User: The target is an N-acetyltransferase domain-containing protein from Bacteroidota: MSTMNSQIVGNLFELWSCIGELTKTITKNDHYNAVSVQGSDWPYRVFQFDIDHYANSIEEVIGLSLQGKLPELITIDQPSLIKDKEHLQFLMSQKNMALDMSVTNHFHHDCSNIISINTEKEAIYFAEVASRSFGYKVDSSVVYTIIQHEKIKAFLYTENDQSLGCGILFVDNSNNAGFHMIGTVPEGRGKGIGKLITERLIVEAQNQDCPYCVLHASAMGEPIYKKYGFAVYGEIETYRILKD

The starting design is a 73-residue minibinder: NGENSPEMKVLNEQDKALKPIVFGLESLLFVLKNSSGRDDDPDAQKAEAEGKRLLPIAQAALARVRAQKEALK

Folding the sequences together gives this model.
């Protein structure tokens, strides 16, 4: 029986694997998975290290990354199993959070500014909003490719013909709704757009009868999601592999 | 040995001081750019802007120290 923490992490790893499969850029083996897409900075990760050989799998990945064969960014879901951090630069910790939909009051939210995207033109707008919000390149062909998948929905907040906010919902094989890539461009900040997108994603999960919504929150984001009833079940960490 | 010269000792101390500053700025900026909560927090936005200003300054200082260390070898 899987834990809630493992289900939250699993949604993220399934999304990255799904994108890697759709773009034909996935590396899978018994020791780790990796995804990177030419011309895009997202998705870009080595992840899902073998629990039984965690430290050795990381050492293997360090070597391959230094040779330019793998991304230099790794996601660690078992921080206590890292033994030697000499070649690793800590970047970020995120809280693994879930909302139990069986005990959540129904949201009824109708925001006409938020649309589900489905065209190539809309994928270009999404990629621009996401890239500006996060400060790295999200390629529009990646966005267009993944929204063709029935389990991935992408959303834009638009006001006065300006796309100002974005978000992704991914329903995984456990039927949990993962929230990903929620962002607002600088000129849209301070208007509560991130909260409106979050509420739209909760409504979508409700409409699809998902038992849980899941996400990974920074320290700044955690209080926001707690107000919706999300609880913390664990954490993941991001490291950069250091070049000499 | 060149690793024990007075000049190299000063450069090693400078390197030791600058490295965690660069790493700290990189981590701070990585957290901020990947945090949805930044979007509605003006203080976080100001911190991000200041980190973006400071990081290249710190990187350049560290690079100069490392170039001087290489020249002494």
């Amino acid at each position: 029986m899987s834990t809630m923490n493992s289900q939250i992490v699993g949604n993220l790893f399934e999304l990255w694997s799904c994108i890697g499969e759709l773009t034909k850029t996935i590396t899978k083996n018994d020791h780790y998975n990796a995804v990177s897409v030419q011309g895009s900075d997202w998705p870009y990760r080595v992840f899902q290290f073998d629990i039984d050989h965690y430290a050795n799998s990381i050492e293997e990945v360090i070597g391959l990354s230094l040779q330019g064969k793998l991304p230099e960014l790794i996601t660690i879901d078992q921080p206590s199993l890292i033994k030697d951090k000499e070649h690793l630069q800590f970047l970020m910790s995120q809280k693994n959070m879930a909302l139990d939909m069986s005990v959540t009051n129904h949201f009824h939210h109708d925001c006409s500014n938020i649309i589900s995207i489905n065209t190539e033109k809309e994928a270009i707008y999404f990629a621009e909003v996401a890239s500006r919000s996060f400060g790295y390149k999200v390629d529009s062909s990646v966005v267009y490719t993944i929204i063709q998948h029935e389990k991935i929905k992408a959303f834009l907040y638009t006001e006065n013909d300006q796309s100002l906010g974005c978000g992704i919902l991914f329903v995984d094989n456990s039927n949990n709704a993962g929230f990903h890539m929620i962002g607002t461009v600088p000129e849209g900040r301070g208007k509560g757009i991130g909260k409106l997108i979050t509420e739209r994603l909760i409504v979508e999960a409700q409409n699809q009868d998902c038992p849980y919504c899941v996400l990974h929150a920074s320290a700044m984001g955690e209080p926001i999601y707690k107000k919706y009833g999300f609880a913390v079940y664990g954490e993941i960490e991001t490291y950069r592999i250091l070049k000499d | 040995n060149g690793e024990n010269s007075p000049e190299m000792k000063v450069l090693n101390e400078q390197d030791k001081a600058l490295k965690p500053i660069v790493f700290g700025l990189e981590s701070l900026l990585f957290v901020l750019k990947n945090s949805s909560g930044r979007d509605d927090d003006p203080d976080a936005q100001k911190a991000e802007a200041e980190g973006k200003r400071l990081l290249p300054i710190a990187q350049a200082a560290l690079a100069r120290v490392r170039a001087q260390k290489e020249a002494l070898k």

Where do they meet?

Expert: The binder's first helix lies against target strand residues Q89, L91, M92, T238 and R240. The loop and helix that follow sit between the target's T184 to G190 loop and its helical residues M220 and Y225. Nothing here is measured in a lab: the structures and the effect of each substitution are computed.

User: What does G to A at position 37 of the binder do?

Expert: It is expected to hurt. G37, in helix 2, only grazes target M220, G221 and I224. With the added methyl group, no reliable complex is predicted, and those light contacts do not explain why.

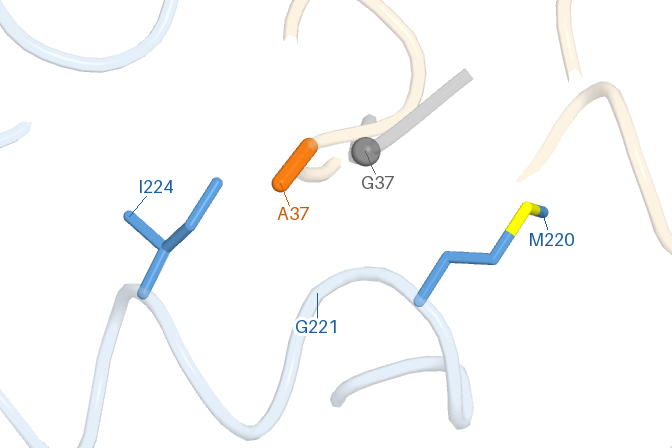
G to A at position 37 near target M220, G221 and I224, with the old side chain gray, the new one orange and target residues blue. In every panel, a dashed line is a polar contact in that particular model; only those that persist from model to model count as bonds in the text.

User: And D to Y at position 39?

Expert: This variant underperforms in silico. D39, in helix 2, hydrogen bonds to the backbone of target T184 and G190 and forms a salt bridge with R189. Tyrosine leaves the pose uncertain, probably because a bulky, neutral ring suits this polar loop poorly.

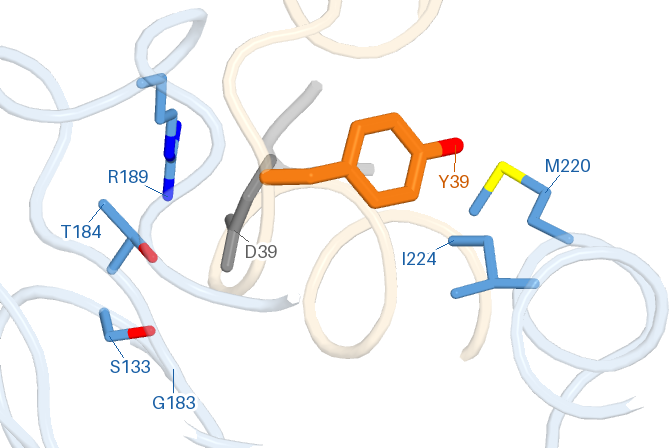
D to Y at position 39, overlaid on the earlier pose, with target T184 and R189.

User: What about F to L at position 30?

Expert: A weaker binder is expected, with no dependable pose. F30, in helix 1, rests on target L91, M92 and T238. Leucine is also hydrophobic but may cover less of that patch.

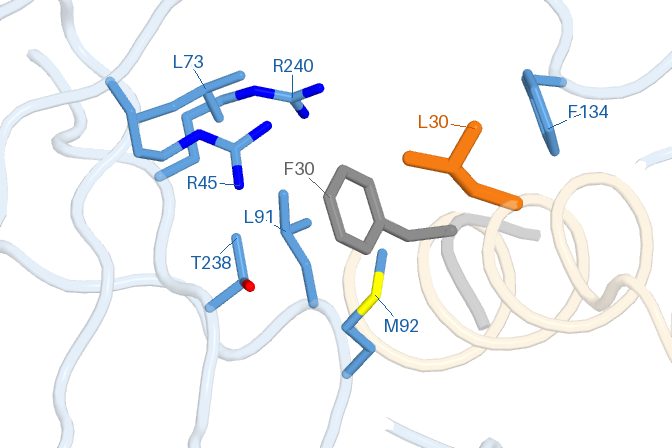
F to L at position 30, with target L91, M92 and T238.

User: R to E at position 64?

Expert: It is predicted to be damaging, and the placement becomes uncertain. R64, in helix 3, has no lasting contact with the target, so the contacts offer no explanation.

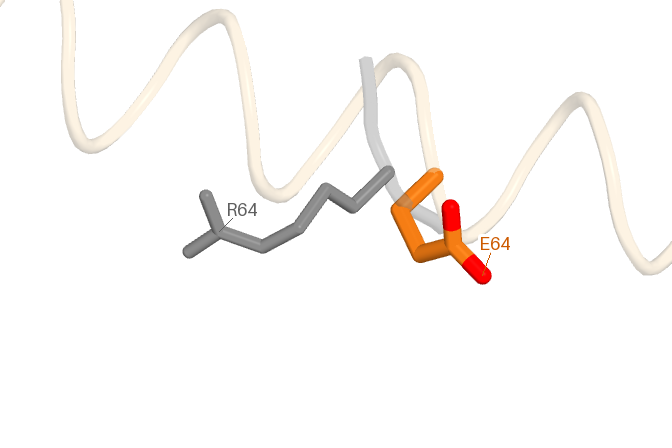
R to E at position 64, with no target residue close enough to draw.

User: How does F to Y at position 23 fare?

Expert: It outperforms the start in silico and becomes the working design. Both rings, in helix 1, lie against target Q89 and L242. Y23 adds a hydrogen bond to Q89, while binder D40 loses one to target G190. The new bond uses the binder's backbone, so a small shift in seating may matter more than the hydroxyl.

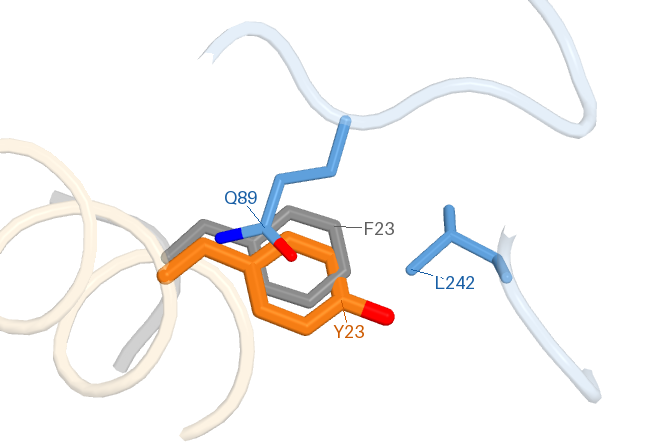
F to Y at position 23, with target Q89 and L242.

User: F to N at position 30?

Expert: This is expected to be a much weaker binder than the working design, with no trustworthy pose. Small, polar asparagine probably cannot replace the ring's hydrophobic contact with target L91 and M92.

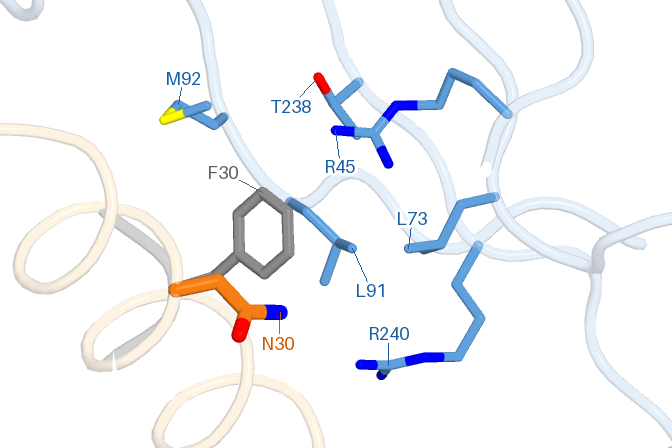
F to N at position 30, overlaid on the earlier pose, with target L91, M92 and T238.

User: What happens with S to P at position 35?

Expert: It is predicted to be severely damaging. S35, in the loop between helices 1 and 2, hydrogen bonds to target S218. Proline lacks the hydroxyl and restricts the backbone, and either could be why no clear pose emerges.

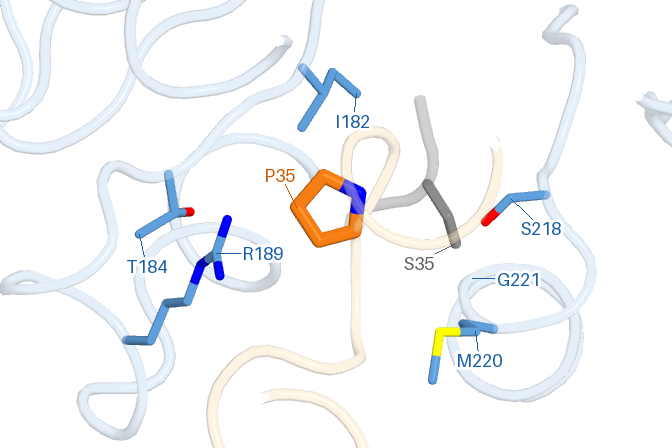
S to P at position 35, with target S218, M220 and G221.

User: K to R at position 33?

Expert: It is predicted to be tolerated without gain, so K33 stays. Lysine, in helix 1, leans on target F134, and arginine also reaches G135. The two long, positive side chains seem to serve equally well.

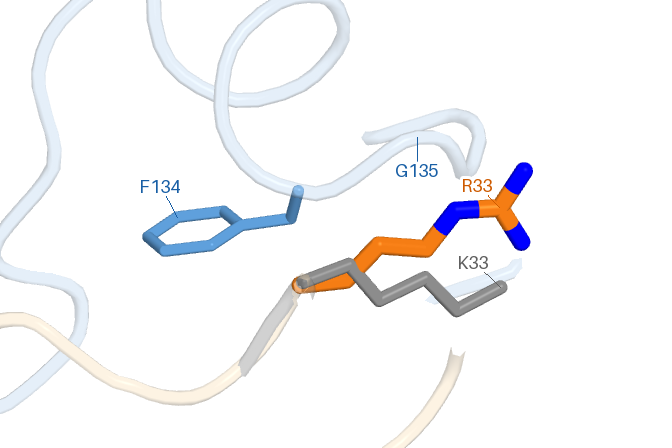
K to R at position 33, with target F134 and G135.

User: And E to R at position 26?

Expert: That is expected to hurt badly. E26, in helix 1, hydrogen bonds to target Q89 and forms a salt bridge with R240. Reversing the charge likely turns attraction into repulsion, and the complex is no longer reliably modelled.

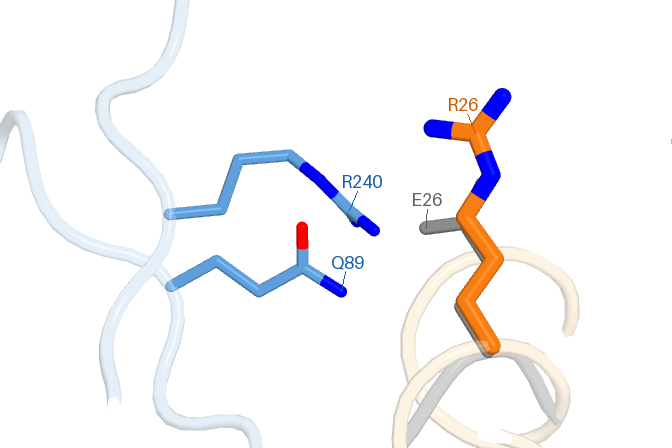
E to R at position 26, overlaid on the earlier pose, with target Q89 and R240.

User: F to M at position 30?

Expert: The variant underperforms by a wide margin in silico and has no settled pose. Methionine is hydrophobic but flexible, which suggests that target L91, M92 and T238 prefer a broad, rigid ring.

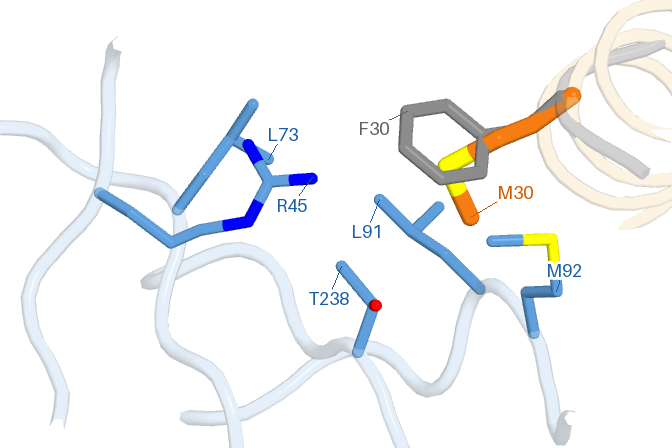
F to M at position 30, overlaid on the earlier pose, with target L91, M92 and T238.

User: What about Q to E at position 45?

Expert: It performs about equally in silico and is not kept. Q45, in helix 3, lies against target R189, whereas glutamate just brushes P186 and forms no salt bridge. Binder R38 and D39 lose backbone hydrogen bonds to target S133 and T184, and D39 its salt bridge with R189, at no evident cost.

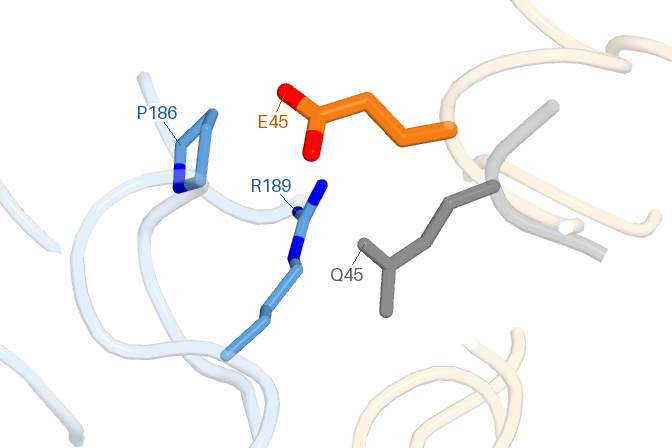
Q to E at position 45, with target P186 and R189.

User: S to I at position 36?

Expert: A much stronger binder is expected, and it becomes the working design. S36, in helix 2, hydrogen bonds to target Y225. Isoleucine instead nestles against G194, I224 and Y225, suggesting a hydrophobic pocket that serine leaves underfilled. Binder R38 also gains a hydrogen bond to target S133, and D40 regains its bond to G190.

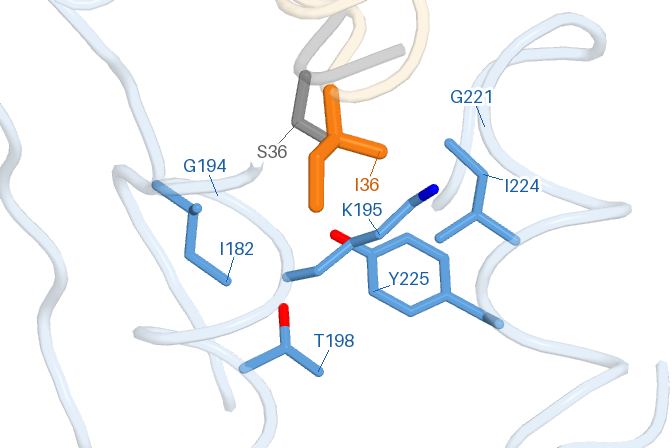
S to I at position 36, with target G194, I224 and Y225.

User: R to L at position 66?

Expert: It is predicted to be neutral, so R66 remains. This helix 3 arginine forms a salt bridge with target D244, while leucine makes no persistent contact. That ion pair with the end of the target chain apparently contributes little.

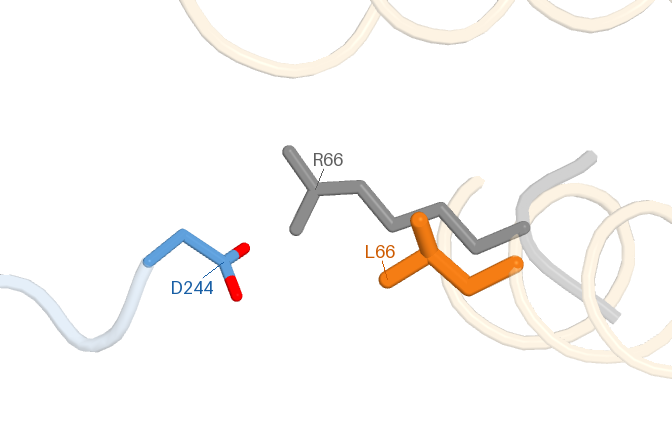
R to L at position 66, with target D244.

User: What does F to L at position 30 do in the current working design?

Expert: It is again expected to hurt. This time a pose is modelled: leucine touches target L91 and M92 but loses T238, consistent with covering too little surface. Binder R38 also loses both hydrogen bonds to target S133, and D39 its salt bridge with R189.

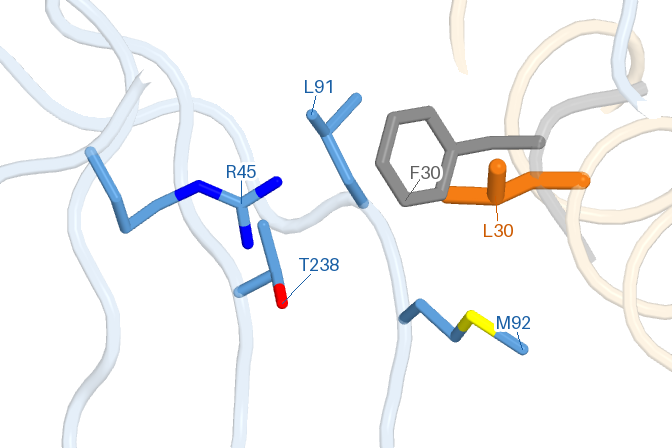
F to L at position 30, with target L91, M92 and T238.

User: And G to A at position 37 in this background?

Expert: Here it is predicted to be advantageous and joins the working design. Alanine rests on target M220, which glycine only skims. Binder K33 gains a hydrogen bond to the backbone of target F134, and D39 to those of I193 and G194. Binder S35 and A44 lose contact with M220, and D39 loses its salt bridge. Since this substitution hurts the starting design in silico, its benefit presumably depends on Y23, I36 or both.

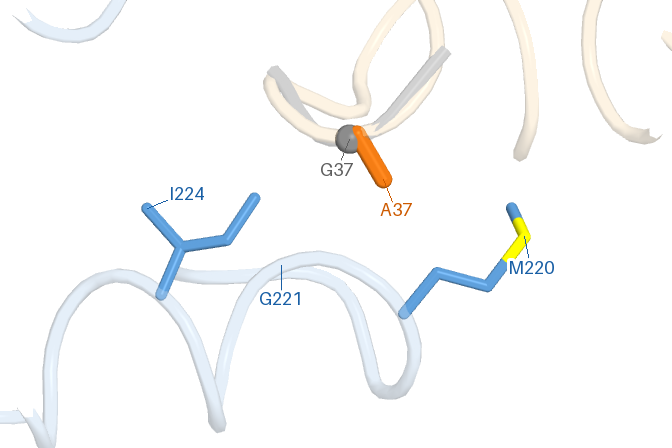
G to A at position 37, with target M220, G221 and I224.

User: F to R at position 30?

Expert: It is predicted to be highly damaging, leaving no convincing pose. Arginine replaces the ring with a flexible, charged chain, probably a poor match for target L91 and M92, with R240 nearby.

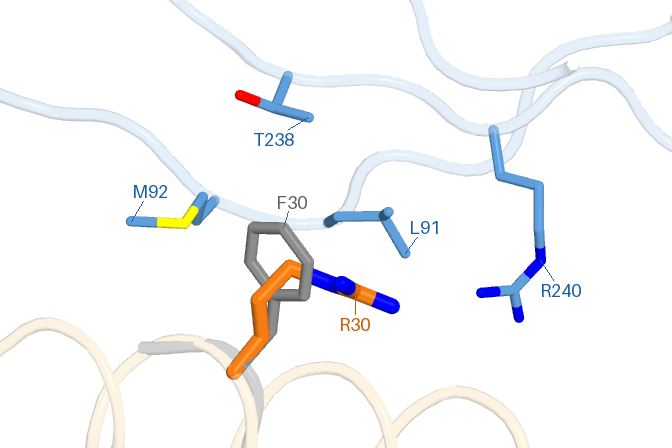
F to R at position 30, with target L91, M92, T238 and R240.

User: R to A at position 38?

Expert: This is expected to be a far weaker binder. R38, in helix 2, makes two hydrogen bonds to target S133 and lies against R189 despite their like charges. Alanine merely grazes M220. Binder K33 loses its bond to target F134, and I36 slips off G221 and I224, so arginine may help seat the whole segment. Restored contacts from binder S35, D39 and R66 do not compensate.

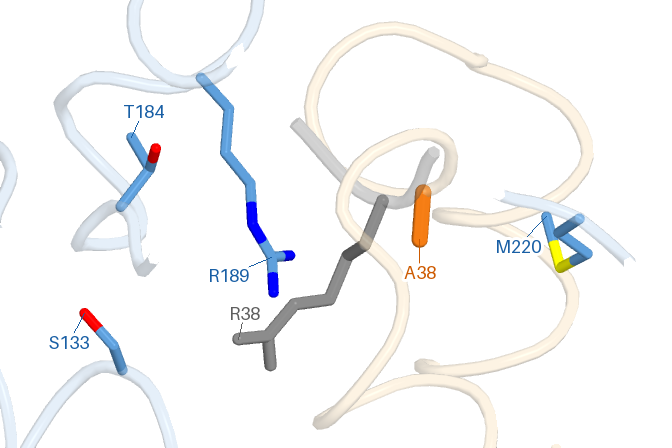
R to A at position 38, with target S133, R189 and M220.

User: Which design is best overall?

Expert: The one combining F to Y at position 23, S to I at position 36 and G to A at position 37. It far outperforms the start in silico, with a confidently predicted interface: NGENSPEMKVLNEQDKALKPIVYGLESLLFVLKNSIARDDDPDAQKAEAEGKRLLPIAQAALARVRAQKEALK

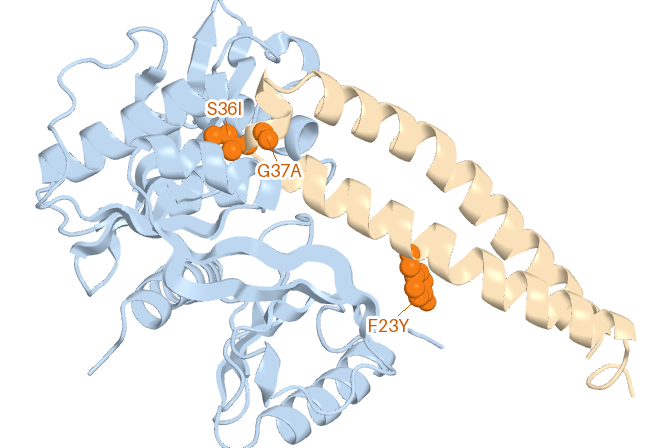
The final complex, with the target pale blue, the binder pale orange and side chains that differ from the start as orange spheres.

User: So what does this target want from a binder?

Expert: Along helix 1, the predictions favor tyrosine at 23 against target Q89 and L242, an acid at 26 facing R240, and phenylalanine at 30 across L91, M92 and T238. In the following loop and helix, they favor serine at 35 for target S218, a branched hydrophobic side chain at 36 against I224 and Y225, arginine at 38 for S133, and aspartate at 39 for the backbone around G190 to G194. Alanine at 37 is favored only in the design carrying Y23 and I36.

Binder positions 33, 45 and 66 accept the alternatives tried. The predictions argue against reversing the charge at 26 or 64, replacing the ring at 30, putting proline at 35, shortening 38 to alanine, or placing a bulky ring at 39.